# Designing a minibinder against UPF0102 protein DRJ61_00165

A tryptophan juts from a helix near the N terminus of the target, UPF0102 protein DRJ61_00165 from Acidobacteriota, and the last helix of a 66-residue minibinder settles around it. The structures and binding effects described here may be plausible, but all are computed predictions rather than measurements.

Target sequence: MKRRSFGRFGEWAALLWLLIRGYRLRHRNWRGPSGELDLVMSRRGEIVFVEVKARSSGDFGGALGAVNRSKQAALARTASAYLSRFTLWDRPCRFDVIAIERTGRGPGFRVTHQTNAFQPDLGRRM

Starting binder: DEKEKKKIKKNVKKKLKKIAKRRKKETGSELNVDPEKLLSAIEGIEIDMTEKEVKEYAEYLLKAQQ

That tryptophan is target Trp12, part of a hydrophobic face with Phe9, Leu16, Leu19 and Ile20. Beside this face, the binder's short strand pairs with a target strand at target Phe109. Each step mutates the parent, meaning the best binder so far. Residues belong to the binder unless marked as the target's.

## The outer helices

Step 1 changes leucine 16 to arginine and glutamate 59 to aspartate. The binder's Leu16 has no lasting target contact, while Glu59 rests on target Trp12. From what the model says, the pair likely diminishes binding, and the parent stays. The variant cannot be placed reliably on the target. A new charge in the fold or aspartate's poor fit to helices could be responsible.

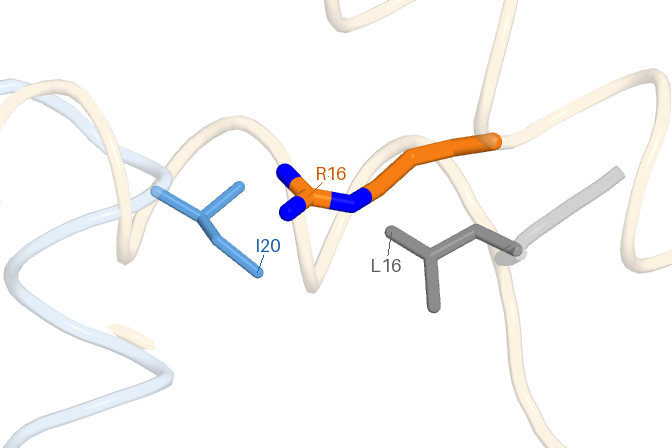
Leucine 16 to arginine, superimposed near target Ile20, with the old side chain gray, the new one orange and the target's residue blue. In every panel, a dashed line is a polar contact in that particular model; the text follows the consensus of the predictions, so the two can differ.

## The strand and its flanking loops

Step 2 changes isoleucine 42 to proline, at a loop position with no steady hold on the target. Compared with the parent, this is predicted to enhance affinity, and it is carried forward. Pro42 only grazes target Trp17. The Leu38 backbone gains a hydrogen bond to target Arg21, while Val12 leaves target Ile20. Proline restricts the backbone and may preset the loop's shape.

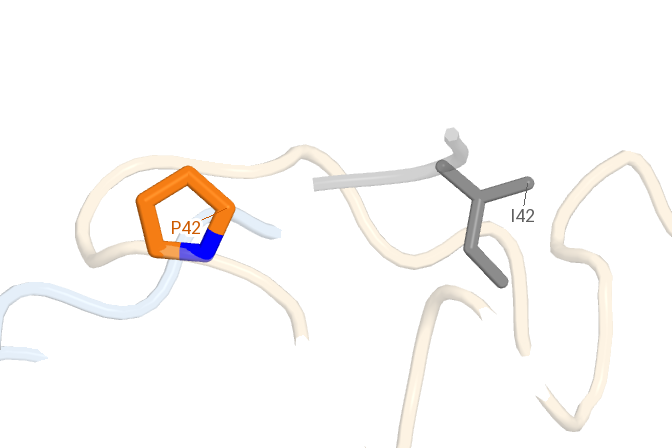
Isoleucine 42 to proline, superimposed, with no target residue near enough to draw.

Step 3 changes aspartate 48 to threonine, where the aspartate brushes target Pro107 and Gly108. The computed outcome leaves the complex about as stable as before, so the parent stays. Thr48 leans on target Pro107, Met49 forms a backbone hydrogen bond with that proline, and Val12 returns to target Ile20, all without a clear benefit.

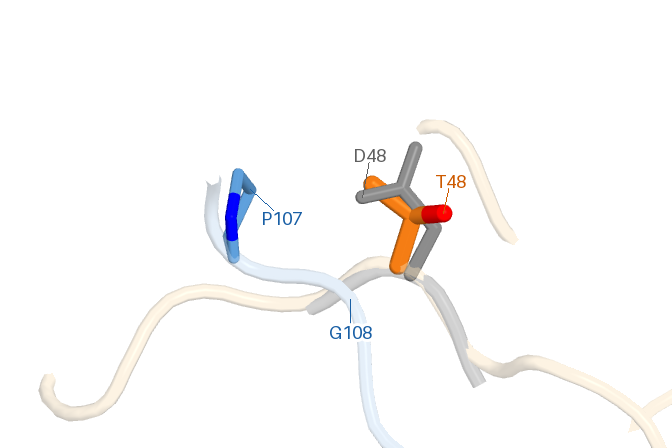
Aspartate 48 to threonine beside target Pro107 and Gly108.

Step 4 changes glutamate 46 to isoleucine. The glutamate lies against target Thr103 and hydrogen bonds to it. By the model's reckoning, the variant is about as good a binder as the parent, and it is not kept. Ile46 touches target Thr103 and Gly108 without the hydrogen bond, which suggests that bond is replaceable.

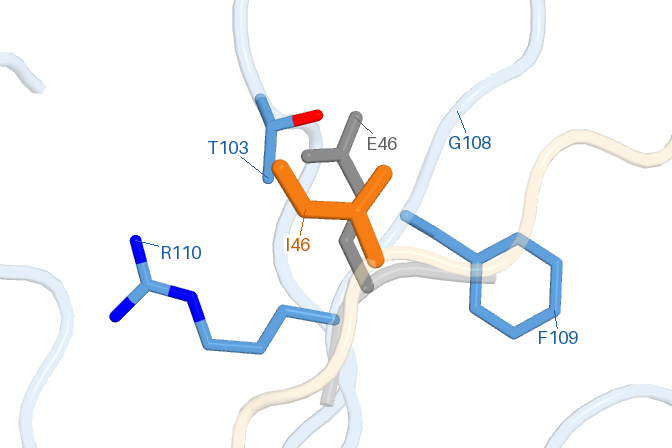
Glutamate 46 to isoleucine among target Thr103, Gly108, Phe109 and Arg110.

Step 5 changes glutamate 43 to asparagine, where the glutamate rests against target His113. In the prediction this seems to help binding greatly, and the variant becomes the parent. Backbone hydrogen bonds now join Asn43 to target His113 and Ile45 to target Val111, while Gly44 gives up its bonds to target Arg110 and Val111. Glu46 loses its bond to target Thr103 and meets target Arg110. Asparagine tolerates unusual backbone angles, so it may let the strands pair over a longer stretch.

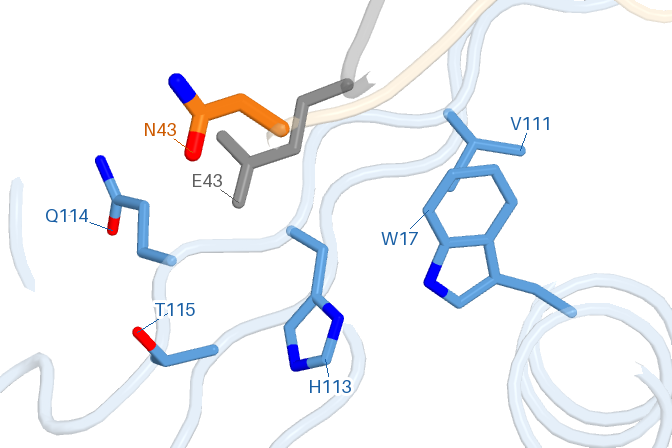
Glutamate 43 to asparagine with target Trp17, Val111 and His113.

## The helical face and its rim

Step 6 changes threonine 50 to valine and tyrosine 57 to phenylalanine. Thr50 sits on target Pro107, and Tyr57 on target Leu16 and Ile20. As modelled, the pair appears to boost binding, and both mutations enter the parent. The new residues keep the same partners. Ile8 and Val12 reach target Ile20 and Ala41 reaches target Trp17, while Met49 slips from target Leu16 and Gln65 loses its bond to target Leu25. Each mutation removes a hydroxyl beside nonpolar surface, which plausibly eases burial, but neither can be credited alone.

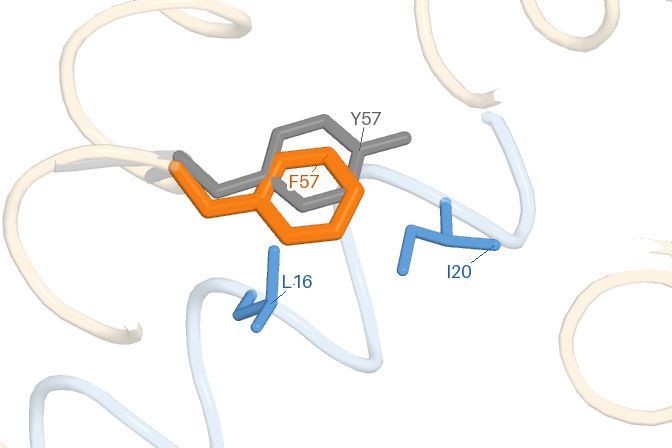
Tyrosine 57 to phenylalanine against target Leu16 and Ile20.

Step 7 changes alanine 41 to valine and lysine 55 to methionine. Ala41 touches target Trp17 and bonds through its backbone to target Arg21, while Lys55 lies along target Trp12. The model says the pair likely diminishes binding severely, and it is dropped. The binder docks differently, with neither new residue in steady contact. A branched valine may crowd the loop, though the methionine could also be at fault.

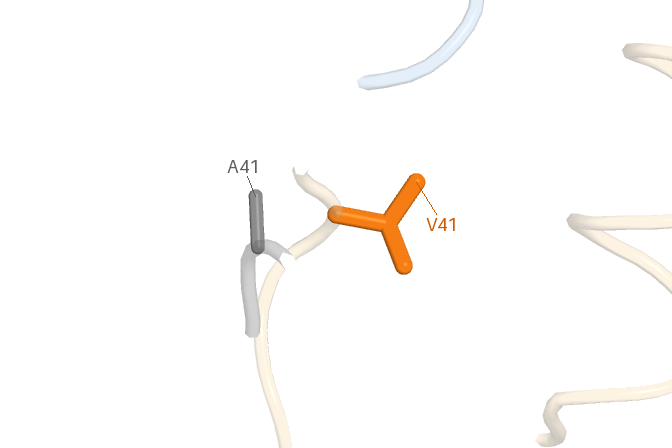
Alanine 41 to valine, superimposed, with no target residue in drawing range.

Step 8 changes glutamate 4 to tyrosine, where the glutamate just reaches target Gly22 and Arg24. This is predicted to roughly preserve affinity, and the parent stays. The ring makes fuller contact with both residues, but added packing at this rim seems to be worth little.

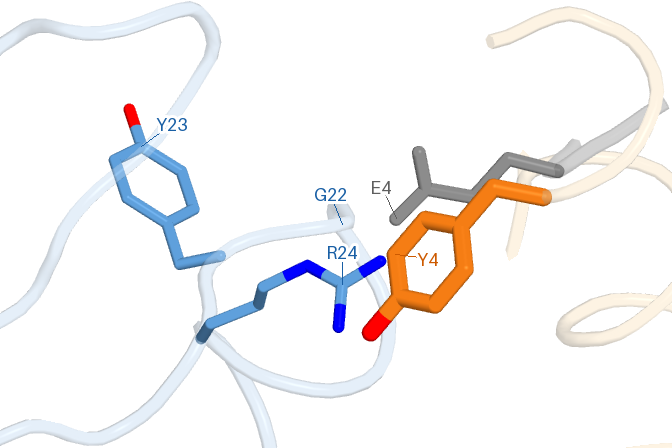
Glutamate 4 to tyrosine near target Gly22, Tyr23 and Arg24.

## Side chains along the strand

Step 9 changes glutamate 46 to arginine and leucine 61 to valine. Glu46 touches target Thr103 and forms a salt bridge with target Arg110, while Leu61 meets target Leu19. The computed outcome is a less stable complex, so neither is kept. Arg46 hydrogen bonds to target Thr103 but loses the salt bridge, and Val61 still reaches target Leu19. Asn43 now bonds to the backbone of target His113 through its side chain instead of its main chain. Repulsion between the arginines is a plausible cause, though the shorter valine may contribute.

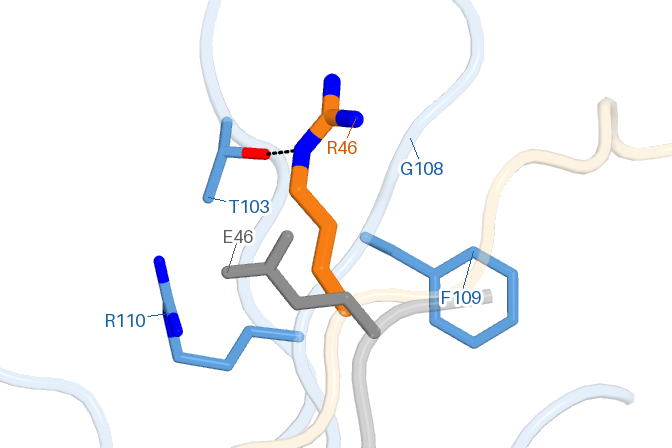
Glutamate 46 to arginine with target Thr103, Gly108, Phe109 and Arg110.

Step 10 changes glycine 44 to serine and isoleucine 45 to methionine. Gly44 skims target Trp17, Val111 and Thr112, while Ile45 rests on that tryptophan and pairs with that valine's backbone. The model reckons the variant about as good a binder as the parent, which stays. Met45 keeps the isoleucine's contacts, and Ser44 adds hydrogen bonds to target Val111 and Thr112. Ala41 leaves target Trp17, perhaps offsetting the gain.

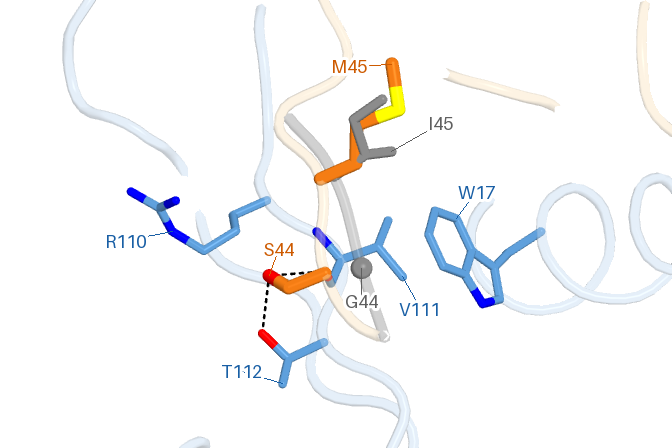
Glycine 44 to serine and isoleucine 45 to methionine beside target Trp17, Val111 and Thr112.

Step 11 changes methionine 49 to leucine. The methionine makes only glancing contact with target Leu16, Pro107, Gly108 and Phe109. The swap seems not to matter for predicted binding and is not kept. Leucine is just as loosely engaged, which probably explains the indifference.

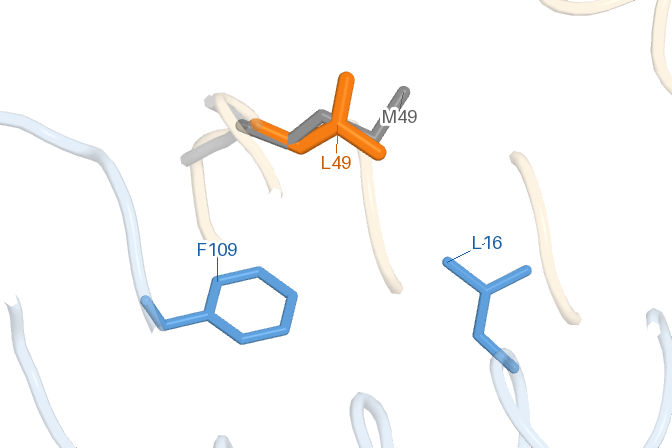
Methionine 49 to leucine near target Leu16 and Phe109.

## The middle helix and the adjoining loop

Step 12 changes leucine 38 to lysine and alanine 41 to glycine. Leu38 touches target Ile20, Ala41 touches target Trp17, and both backbones bond to target Arg21. In the calculation, the pair appears to compromise binding badly, and it is discarded. Neither new residue holds a contact, Ile8 leaves target Ile20, and Asn43 loses its backbone bond to target His113. A charge in a hydrophobic spot and a floppier loop could each unseat this segment.

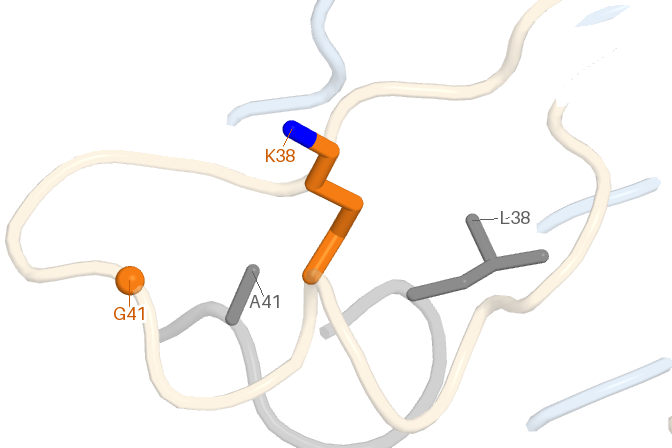
Leucine 38 to lysine and alanine 41 to glycine, superimposed, with no target residue close enough to show.

Step 13 changes asparagine 43 to leucine, where the asparagine pairs backbone to backbone with target His113. From what the model says, this likely diminishes binding, and the parent stays. Leu43 loses the bond and merely brushes target Val111, Thr112 and His113. The side chain apparently influences how the backbone is presented.

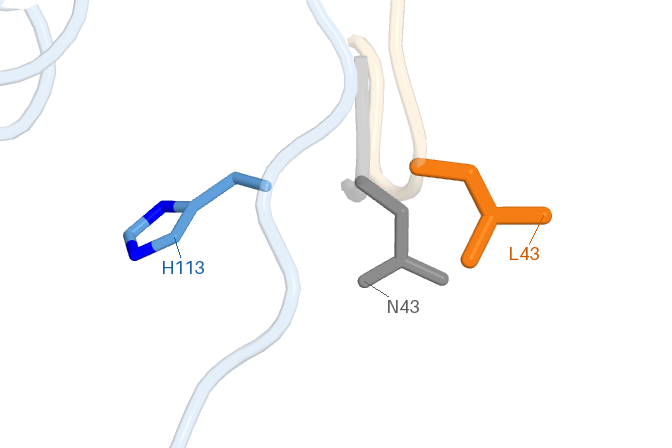
Asparagine 43 to leucine beside target His113.

Step 14 changes leucine 38 to glutamine, at the position that touches target Ile20 and bonds to target Arg21. Compared with the parent, this is predicted to reduce affinity sharply, and it is dropped. Gln38 keeps the backbone bond but loses the packing. Ile45 also leaves target Trp17, and Asn43 trades its backbone pairing with target His113 for side-chain contacts. This single mutation suggests that the hydrophobic leucine helps position the neighboring loop and strand.

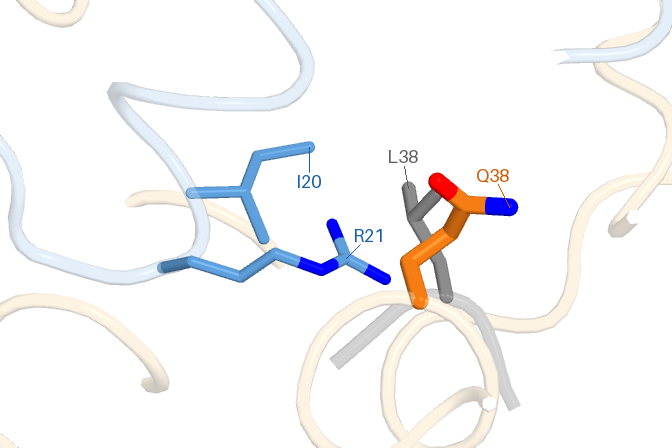
Leucine 38 to glutamine with target Ile20 and Arg21.

Step 15 changes asparagine 43 to glutamate, restoring the starting residue where the backbone now pairs with target His113. The modelled outcome is a destabilized complex, so asparagine stays. Glu43 touches target Thr112 and bonds to the backbone of target His113 through its side chain instead. Gly44 pairs with target Val111 again, Glu46 loses its salt bridge, and Ala41 leaves target Trp17. This partial reversal of step 5 supports the idea that asparagine sets the strand's alignment.

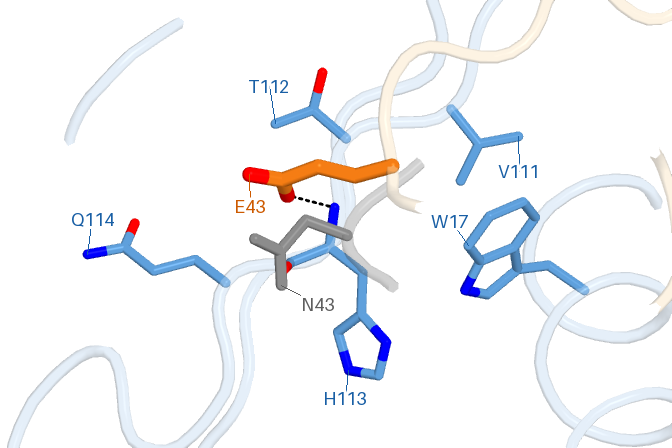
Asparagine 43 to glutamate among target Trp17, Val111, Thr112 and His113.

## Across the helices, loops and strand

Step 16 changes alanine 58 to valine, where the alanine nestles against target Trp12 and Leu16. By the model's reckoning, the variant binds about as well as the parent, which stays. Val58 also reaches target Leu15, but Val54 leaves target Ala13 and Glu59 leaves target Trp12. The added bulk seems only to redistribute the packing.

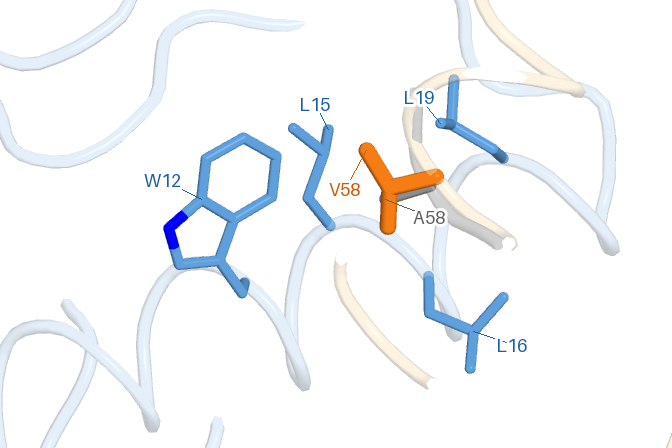
Alanine 58 to valine with target Trp12, Leu15, Leu16 and Leu19.

Step 17 changes valine 33 to phenylalanine, at a loop position without steady target contact. In the prediction this seems to hurt binding, and it is not kept. Phe33 makes no steady contact either, so the interface does not explain the result. The larger ring may disturb the binder's own fold.

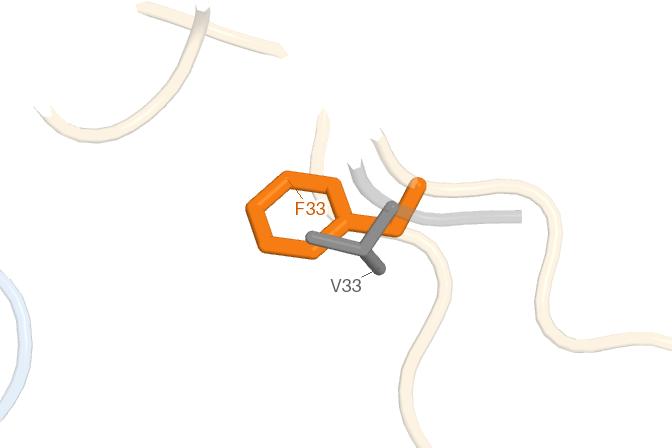
Valine 33 to phenylalanine, with no target residue near enough to draw.

Step 18 changes glutamate 46 to tyrosine, where the glutamate touches target Thr103 and salt bridges to target Arg110. As computed, this appears to be neutral, and the parent stays. Tyr46 lies against both and hydrogen bonds to the backbone of target Gly108. Asn43 and Ile45 lose their backbone pairing, although Asn43 gains other contacts with target Thr112 and His113. The gains may balance the losses.

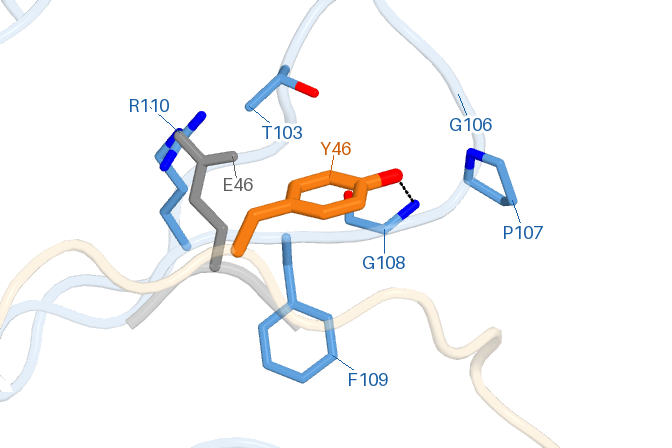
Glutamate 46 to tyrosine beside target Thr103, Gly108 and Arg110.

Step 19 changes glutamate 51 to methionine and lysine 55 to arginine. Glu51 rests on target Phe9, and Lys55 on target Trp12. The model says the pair likely diminishes binding severely, and it is dropped. No dependable docked structure emerges, so contacts cannot explain the loss or assign it to either mutation.

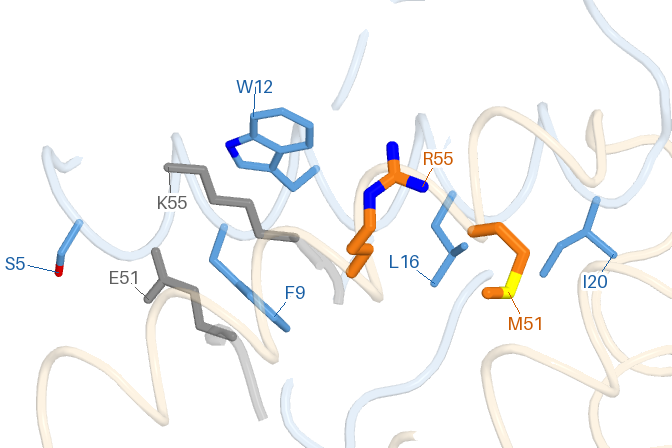
Glutamate 51 to methionine and lysine 55 to arginine, superimposed near target Phe9, Trp12 and Leu16.

## The whole interface

The best design is the parent formed in step 6, predicted to bind far better than the start, with a confidently modelled interface. It carries isoleucine 42 to proline, glutamate 43 to asparagine, threonine 50 to valine and tyrosine 57 to phenylalanine.

Final binder: DEKEKKKIKKNVKKKLKKIAKRRKKETGSELNVDPEKLLSAPNGIEIDMVEKEVKEFAEYLLKAQQ

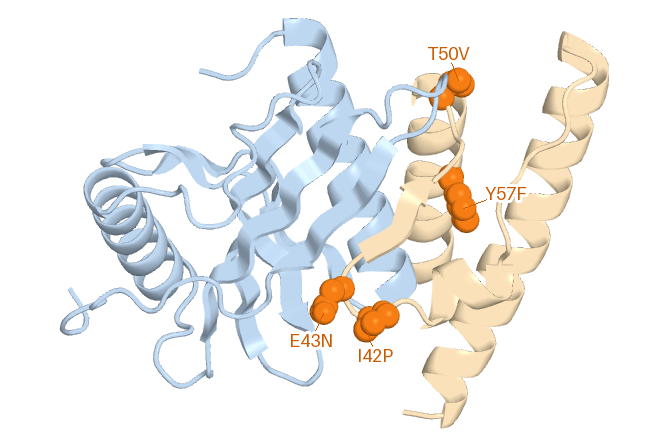
The final complex, with the target pale blue, the binder pale orange and side chains that differ from the start as orange spheres.

The predictions favor nonpolar cover for the target's helical face. Val54 and Ala58 sit against target Trp12 and Leu16, Leu61 and Leu62 cover target Leu19, and Ile8, Val12, Leu38 and Phe57 gather around target Ile20. Of these, Leu38 has the clearest individual support, while Phe57 and Val50, which lies on target Pro107, are favored as a pair.

They also favor backbone pairing of Asn43, Ile45 and Ile47 with target His113, Val111 and Phe109, approached through a loop with a small Ala41, a rigid Pro42 and asparagine at 43. Position 46 accepts glutamate, isoleucine or tyrosine, and extra contacts at 4, 44, 48 or 58 bring no clear predicted gain.

The predictions argue against a polar residue at 38, leucine or glutamate at 43, and a bulky ring at 33. Arginine facing target Arg110, replacements for Ala41, and changes to Glu51, Lys55 or Glu59 around the target's aromatic rings also call for caution, though that evidence comes only from paired mutations.